A tryptophan sits on a helix of this target, a Pseudomonas phage tail protein, offering a broad aromatic surface to a 118-residue nanobody.

The target sequence: MIEVKDINVVEPVALVDESPVVPPAEVMVTFSDVSVKTDKTFVVTIAGNRCHVTQDYNEPLFQAVRAYLDDGGKFSKYSEDVVVESDPLVLARLWAETSLQTSETLVAQYRDSRDLGGITPITAVQFTALLTWRQALRDWPKAKRYPAESSRPNSPEWLSAVLKNDE

The starting nanobody: QVQLVESGGGLVQAGGSLRLSCAASGSTSSINLMGWYRQAPGKERELVAAIITAGGSTYYADSVKGRFTISRDNAKNTVYLQMNSLKPEDTAVYYCAAFRVFSGETYWGQGTQVTVSS

Here is the predicted structure of the unmutated complex.
């Protein structure tokens, strides 16, 4: 049966009892409805779920599907789903709200440290840039191209690094 | 790179419940927003629920409010979608999404099928 880490598959065991030699830890996965993508990766059905099979992420399953195909197994050409955002306005609001919430702790930390005469987490120049960007986010719904991603205010380049250090 | 792995899909009777999980791995430290989308055959993908990792604020589509709950386990970088009182119109492939809002990057899982029978 299954010794295998649970990646994207549910497993039974294939047994060959004619050899007492312990086989490599194998996961026998039943897959069906094999589709082949143009990049030569696969989409298959496992336990009712459509699973993308790539070599880099799930080598044993990838090899099993390839062996099935090399042995003449039935397959179809995978048709890519069309991905269209159904509400770009909702995404823009979430993006702005997320940016404001995530950066708010840094604003508070800067102000507390400054007022206590301590070491601030960012420089005064950085703090001005941070506040300027946060205001641009609040004003973004007024932009002509809102909610287009191209109109989204970009964060200061240094911000990601500062937030990683606080994690 | 961020990898998203969904689980918990399946077949369920109308009125039943399912819990979806989405585990994020890789370079996850700057993921700020996670959510669930769904897409029925021939329809546009729609946002179902989202959670902001800082502070935990949530969003729900009107069609699922009161029935679905999104939550997050910070220690495991895992987001859950509890789906109660399921209806046939909830039938879709459910996709996990993760966002780095500061860099504009978006990551998608491969999807898990939810089928609700009458």
């Amino acid at each position: 049966m299954i010794e295998v880490k649970d990646i994207n598959v549910v497993e039974p065991v294939a047994l060959v009892d004619e050899s007492p030699v312990v086989p490599p830890a194998e996961v026998m996965v039943t897959f069906s409805d094999v589709s082949v993508k143009t990049d030569k990766t696969f989409v298959v059905t496992i336990a009712g779920n459509r699973c993308h099979v790539t070599q880099d992420y799930n080598e044993p399953l990838f090899q099993a599907v390839r062996a099935y195909l090399d042995d003449g197994g039935k397959f179809s050409k995978y048709s890519e789903d069309v991905v269209v955002e159904s509400d770009p306005l909702v995404l823009a609001r979430l993006w702005a709200e997320t940016s404001l919430q995530t950066s708010e702790t840094l604003v508070a930390q800067y102000r507390d440290s400054r007022d206590l005469g301590g070491i601030t987490p960012i420089t005064a120049v950085q703090f001005t840039a941070l506040l300027t960007w946060r205001q641009a986010l609040r004003d973004w719904p007024k932009a002509k191209r809102y909610p287009a991603e191209s109109s989204r205010p970009n964060s200061p380049e240094w911000l990601s690094a500062v937030l990683k250090n606080d994690e | 790179q961020v990898q998203l792995v969904e689980s918990g899909g399946g077949l369920v009777q109308a009125g039943g419940s399912l819990r979806l999980s989405c585990a994020a791995s890789g370079s996850t430290s700057s993921i700020n927003l996670m959510g669930w989308y769904r897409q029925a055959p021939g329809k546009e993908r729609e946002l179902v629920a989202a959670i902001i990792t800082a502070g935990g604020s949530t969003y729900y589509a009107d069609s699922v409010k009161g029935r679905f709950t999104i939550s997050r386990d910070n220690a495991k970088n895992t987001v859950y979608l509890q789906m109660n009182s399921l209806k046939p119109e909830d039938t879709a492939v459910y996709y996990c999404a993760a966002f780095r809002v500061f860099s504009g990057e978006t990551y998608w899982g491969q999807g898990t099928q939810v089928t609700v029978s009458s």

All structures and binding effects here are computed estimates, and none has been checked by experiment. Numbering is sequential along each chain, without an antibody scheme.

That tryptophan is target W95, which meets the binder's F99 and V101 in CDR3. CDR1 and CDR2 lie along the same helix, while the framework reaches target V83 and E85. Each variant is compared with the working design, the best so far.

## Serine 103

What comes of S to E at position 103, a CDR3 serine with no steady target contact? Predicted affinity rises sharply, and this becomes the working design. The pose shifts and the glutamate hydrogen-bonds to target S160. Its longer reach may help in this setting.

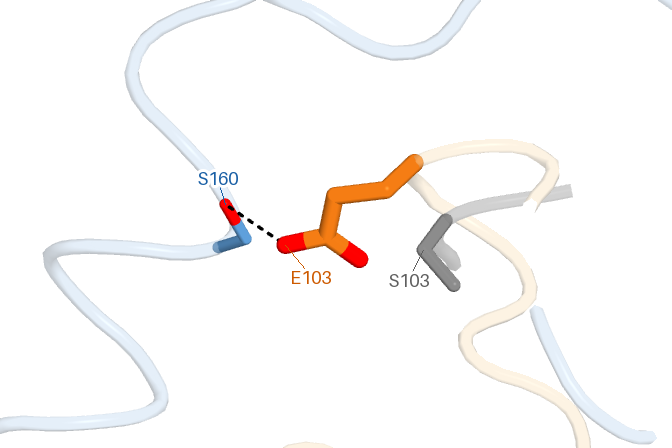
S to E at position 103 near target S160, with the old side chain gray, the new one orange and target residues blue. These views use one predicted model apiece and draw its polar contacts as dashes; the description keeps to bonds found in a majority of the models.

## Positions 52 and 103

Binder I52, in CDR2, rests against target E97, T98 and Q101, while E103 bonds to target S160. How does I to M at position 52 fare with E to Q at position 103? The variant is far inferior by the score and yields no reliable pose. Lost branching or lost charge could be responsible.

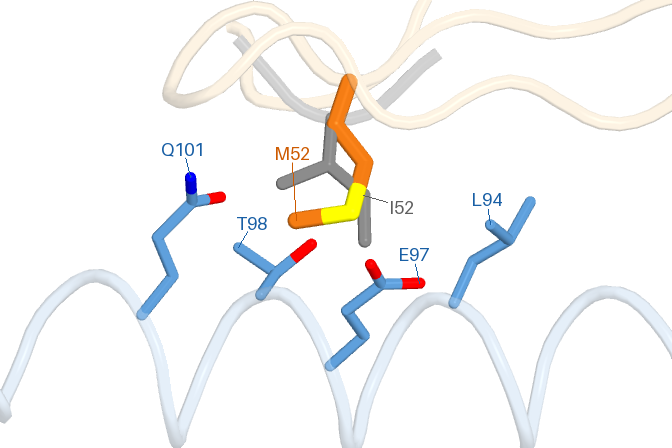
I to M at position 52, with target L94, E97, T98 and Q101.

## Positions 32 and 55

In CDR1, N32 lies against target T98 and T102; in CDR2, G55 grazes target Q101. What follows from N to P at position 32 with G to D at position 55? Predicted affinity falls steeply, with no dependable placement. Both replacements restrict the backbone, so either could distort its loop.

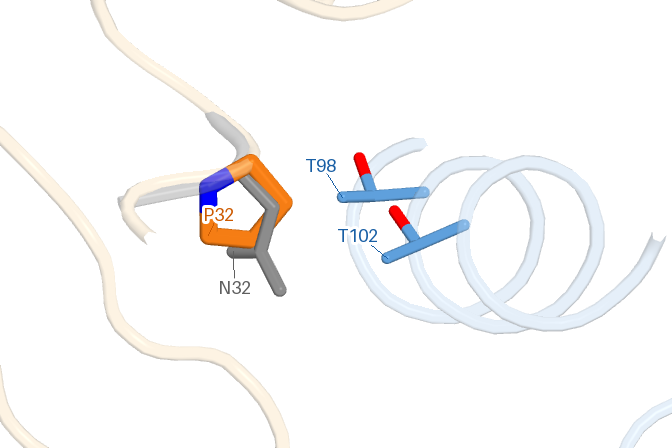
N to P at position 32, laid onto the earlier pose beside target T98 and T102.

## Valine 101

Binder V101 sits against target W95 and T98. What does V to Y at position 101 do? It is predicted to be very harmful, and the binder finds no convincing pose. The ring is probably too bulky this close to the helix.

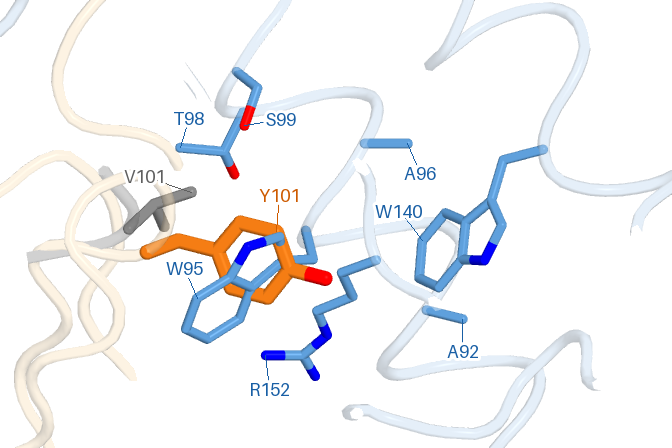
V to Y at position 101, laid onto the earlier pose near target W95, T98 and S99.

## Positions 54 and 102

In CDR2, A54 contacts target Q101; in CDR3, F102 spreads across target S99, T102, W133, S155, L159 and L163. What about A to P at position 54 with F to V at position 102? The variant is superior by the score, and both replacements carry forward.

In the shifted pose, P54 only brushes target Q101 and T102. V102 makes a backbone hydrogen bond to target S155 and nestles against L159 and S160. Binder L33 gains contact with target L94 and binder Y37 bonds to target E85, while binder S57 loses its bond to target Q101. The binder may be seated better, though neither replacement can take the credit alone.

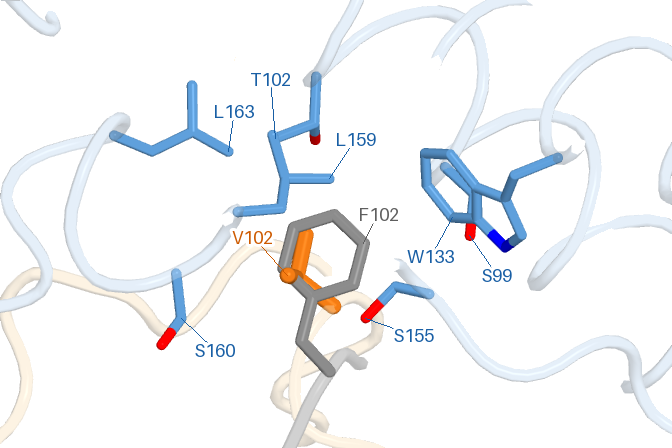
F to V at position 102, with target residues including W133, S155, L159, S160 and L163.

## Glycine 56

How does G to R at position 56 affect a CDR2 site with no lasting target contact? Predicted affinity falls. The arginine finds no partner, and the pose shifts, separating binder Y37 from target E85 and binder E44 from target S86. The loop may need glycine's flexibility.

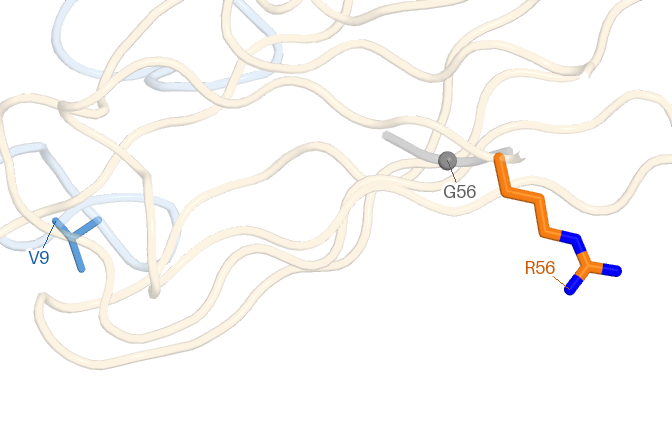
G to R at position 56, with target V9.

## Valine 102

Binder V102 touches target L159 and S160 and bonds through its backbone to S155. What happens with V to N at position 102? The variant is greatly inferior by the score, with no trustworthy pose. A polar amide probably suits this leucine-lined patch poorly.

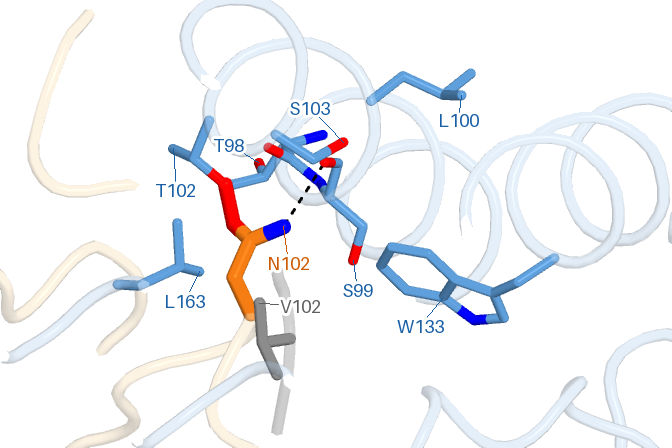
V to N at position 102, with target residues including S99, T102, W133 and L163.

## Serine 27

CDR1's S27 makes no steady target contact, so what does S to T at position 27 bring? It is predicted to be harmless, without a gain, and the working design stays. The threonine also stays clear of the target. Binder Y37 loses target E85 as the pose shifts, suggesting that this contact is dispensable.

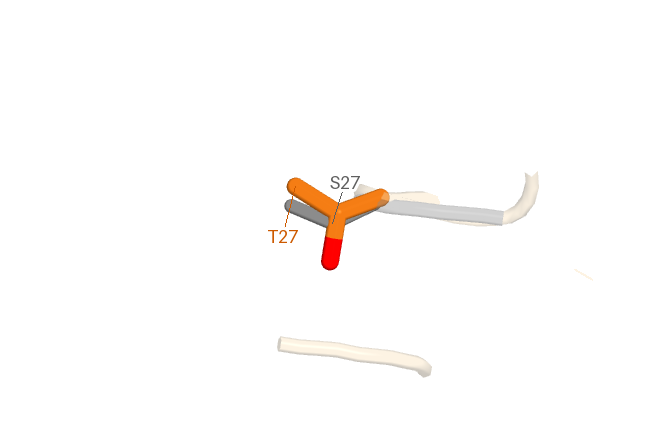
S to T at position 27, with the old binder laid onto the new pose and no target residue close enough to draw.

## Threonine 106

In CDR3, T106 just reaches target W95. What is the effect of T to R at position 106? Predicted affinity rises, and the arginine joins the working design. It forms a salt bridge with target E85. That charge pair seems to outweigh what the shifted pose gives up: binder R45's backbone bond to target S86 and binder L47's contact with target V90.

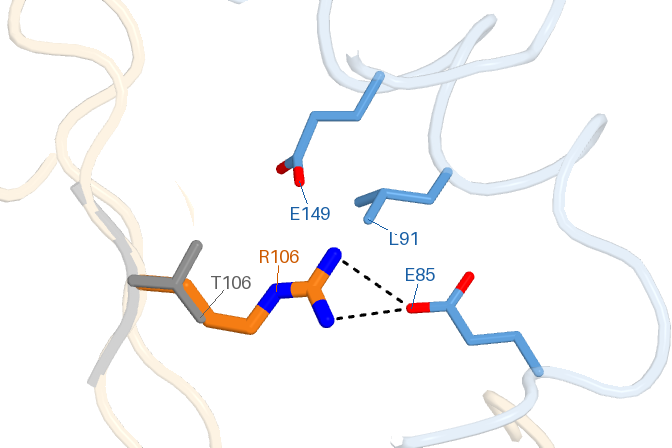
T to R at position 106, with the old binder laid onto the new pose near target E85, L91 and E149.

## Positions 33 and 57

CDR1's L33 leans on target L94, and CDR2's S57 skims target E97 and Q101. How does L to F at position 33 do alongside S to I at position 57? The pair is predicted to be very harmful, leaving no credible pose. Either larger side chain might crowd the helix.

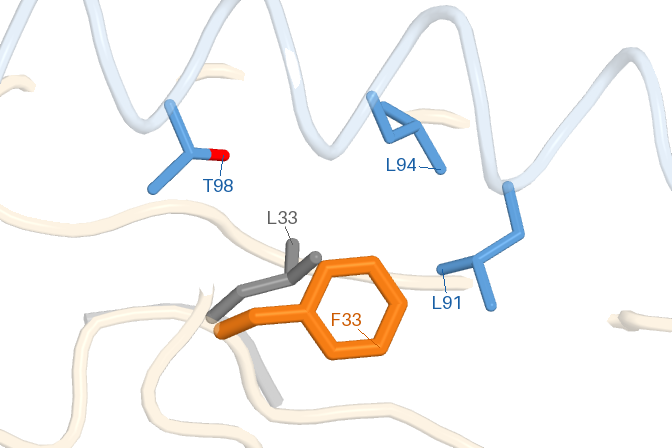
L to F at position 33, laid onto the earlier pose near target L91, L94 and T98.

## Tyrosine 59

CDR2's Y59 covers target V90 and L94. What results from Y to L at position 59? Predicted affinity falls a long way, and the pose becomes uncertain. Leucine is hydrophobic but may lack the shape and reach of tyrosine.

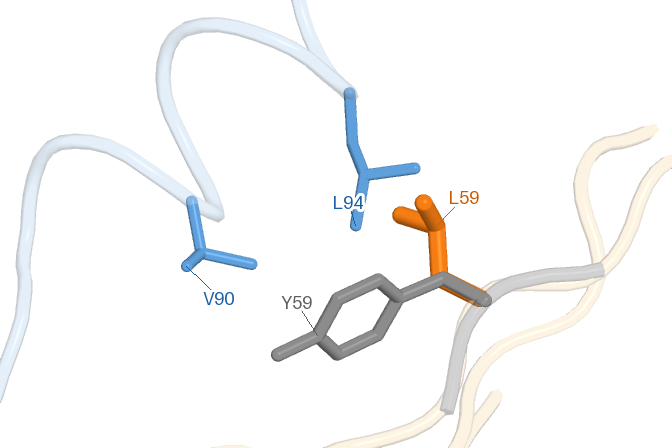
Y to L at position 59, laid onto the earlier pose beside target V90 and L94.

## Isoleucine 52

Binder I52 now contacts target E97 and T98. What does moving its branch point, with I to L at position 52, do? The variant is far inferior by the score. Leucine keeps both contacts, but binder L33 loses target L94. Isoleucine's shape may support neighboring packing, although the contacts hardly explain so large a drop.

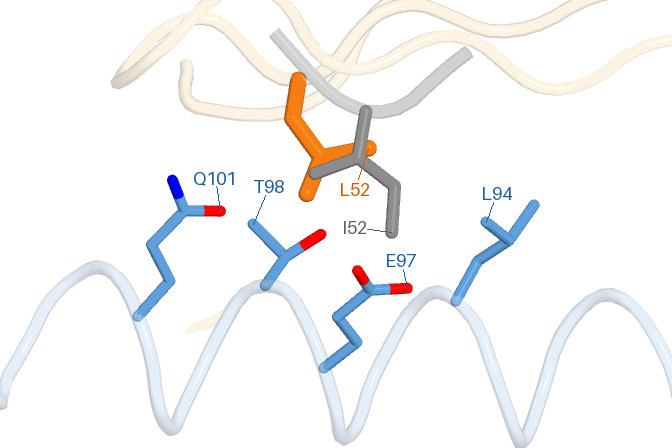
I to L at position 52, with target L94, E97, T98 and Q101.

## Glutamate 103

Binder E103 now simply rests against target S160. How does E to Y at position 103 fare? Predicted affinity falls sharply. The tyrosine touches target S160 and bonds to its backbone, but the pose shifts and binder V101 loses its backbone bond to target W95. Accommodating the ring may displace CDR3.

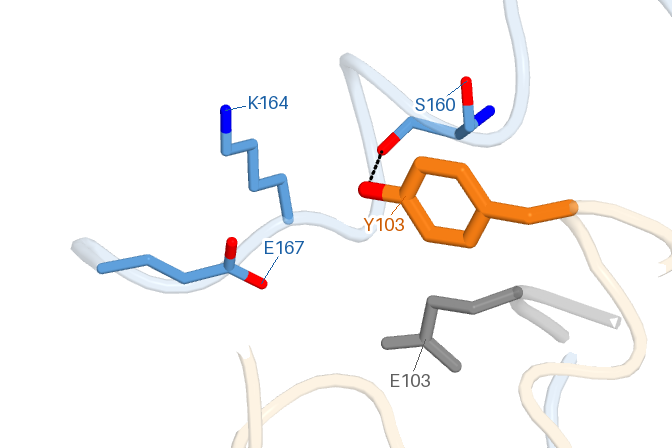
E to Y at position 103, with target S160, K164 and E167.

## Position 103 again

What if E to S at position 103 swaps the glutamate beside target S160 for the original residue? The variant is about level by the score, and E103 stays. Serine scarcely reaches target S160, and binder R106 comes near the like-charged target R152. Glutamate's early advantage apparently depends on context, perhaps fading as the intervening replacements reseat the binder.

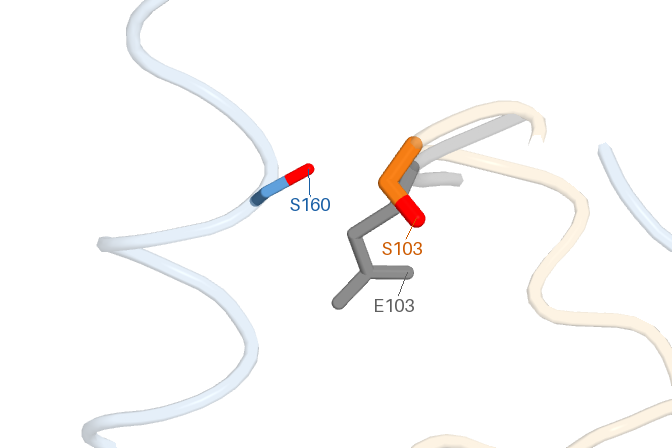
E to S at position 103, with the old binder laid onto the new pose beside target S160.

## Positions 59 and 104

Binder Y59 lies over target V90 and L94, while CDR3's G104 lightly touches target W95 and R152. What comes of Y to F at position 59 with G to R at position 104? The combination is predicted to be strongly harmful. In a different pose, F59 meets target L89, V90 and R93, and R104 has no steady partner. The missing hydroxyl could matter, as could a bulky positive charge near target R152.

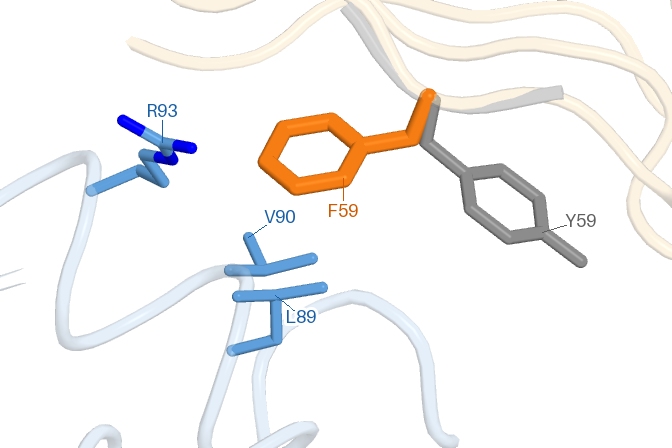
Y to F at position 59, with the old binder laid onto the new pose near target L89, V90 and R93.

## Position 101 again

Binder V101 bonds through its backbone to target W95 and fits against W95, T98 and S99. What does V to L at position 101 do? Predicted affinity falls heavily, and no reliable pose emerges. Together with the tyrosine result, this suggests a space too tight for even one extra carbon.

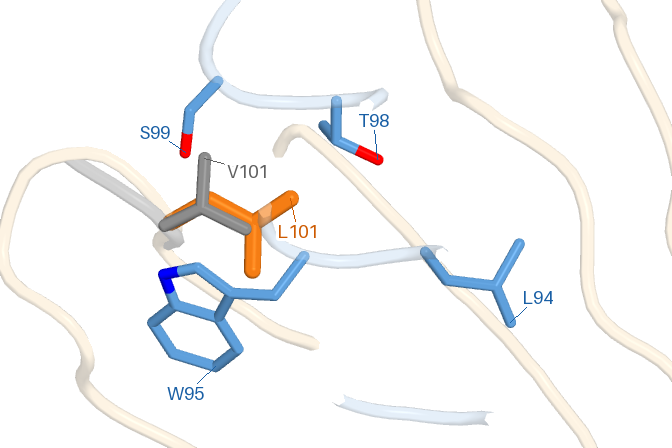
V to L at position 101, laid onto the earlier pose near target L94, W95, T98 and S99.

## Positions 33 and 103

Binder L33 contacts target L94, and binder E103 contacts target S160. How does L to A at position 33 combine with E to S at position 103? The variant is far inferior by the score and has no dependable pose. Since the serine alone changes little, the likely cause is alanine's loss of hydrophobic contact with target L94.

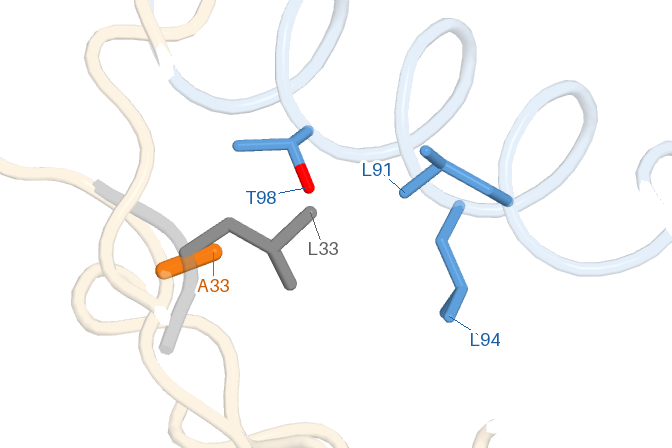
L to A at position 33, laid onto the earlier pose near target L91, L94 and T98.

## What this target wants

The best design carries P54, V102, E103 and R106. It is far superior to the start by the score, with a confidently modeled interface.

Its sequence: QVQLVESGGGLVQAGGSLRLSCAASGSTSSINLMGWYRQAPGKERELVAAIITPGGSTYYADSVKGRFTISRDNAKNTVYLQMNSLKPEDTAVYYCAAFRVVEGERYWGQGTQVTVSS

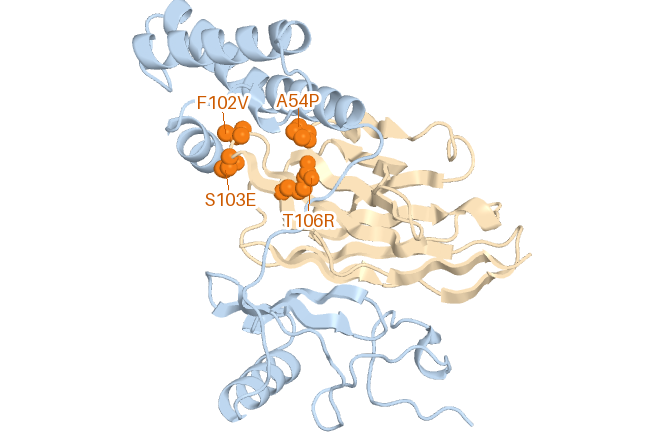
The final complex, with the target pale blue, the binder pale orange and the side chains that differ from the start as orange spheres.

The predictions favor a close hydrophobic fit along the target's W95 helix: binder L33 on L94, the branched I52 on E97 and T98, the aromatic Y59 over V90 and L94, and F99 and the compact V101 against W95. To one side, they favor a nonpolar residue at binder position 102, with valine against target L159 and L163. To the other, they favor a positive charge at binder position 106 for target E85, beside framework contacts with target V83 through S86.

Binder position 103 accepts glutamate or serine in the final setting, and position 27 tolerates threonine. The predictions argue against enlarging binder V101, making position 102 polar, or placing tyrosine at 103 or arginine at 56. They also disfavor leucine at 52 or 59 and, probably, trimming L33: against this helix, shape appears to matter as much as hydrophobicity.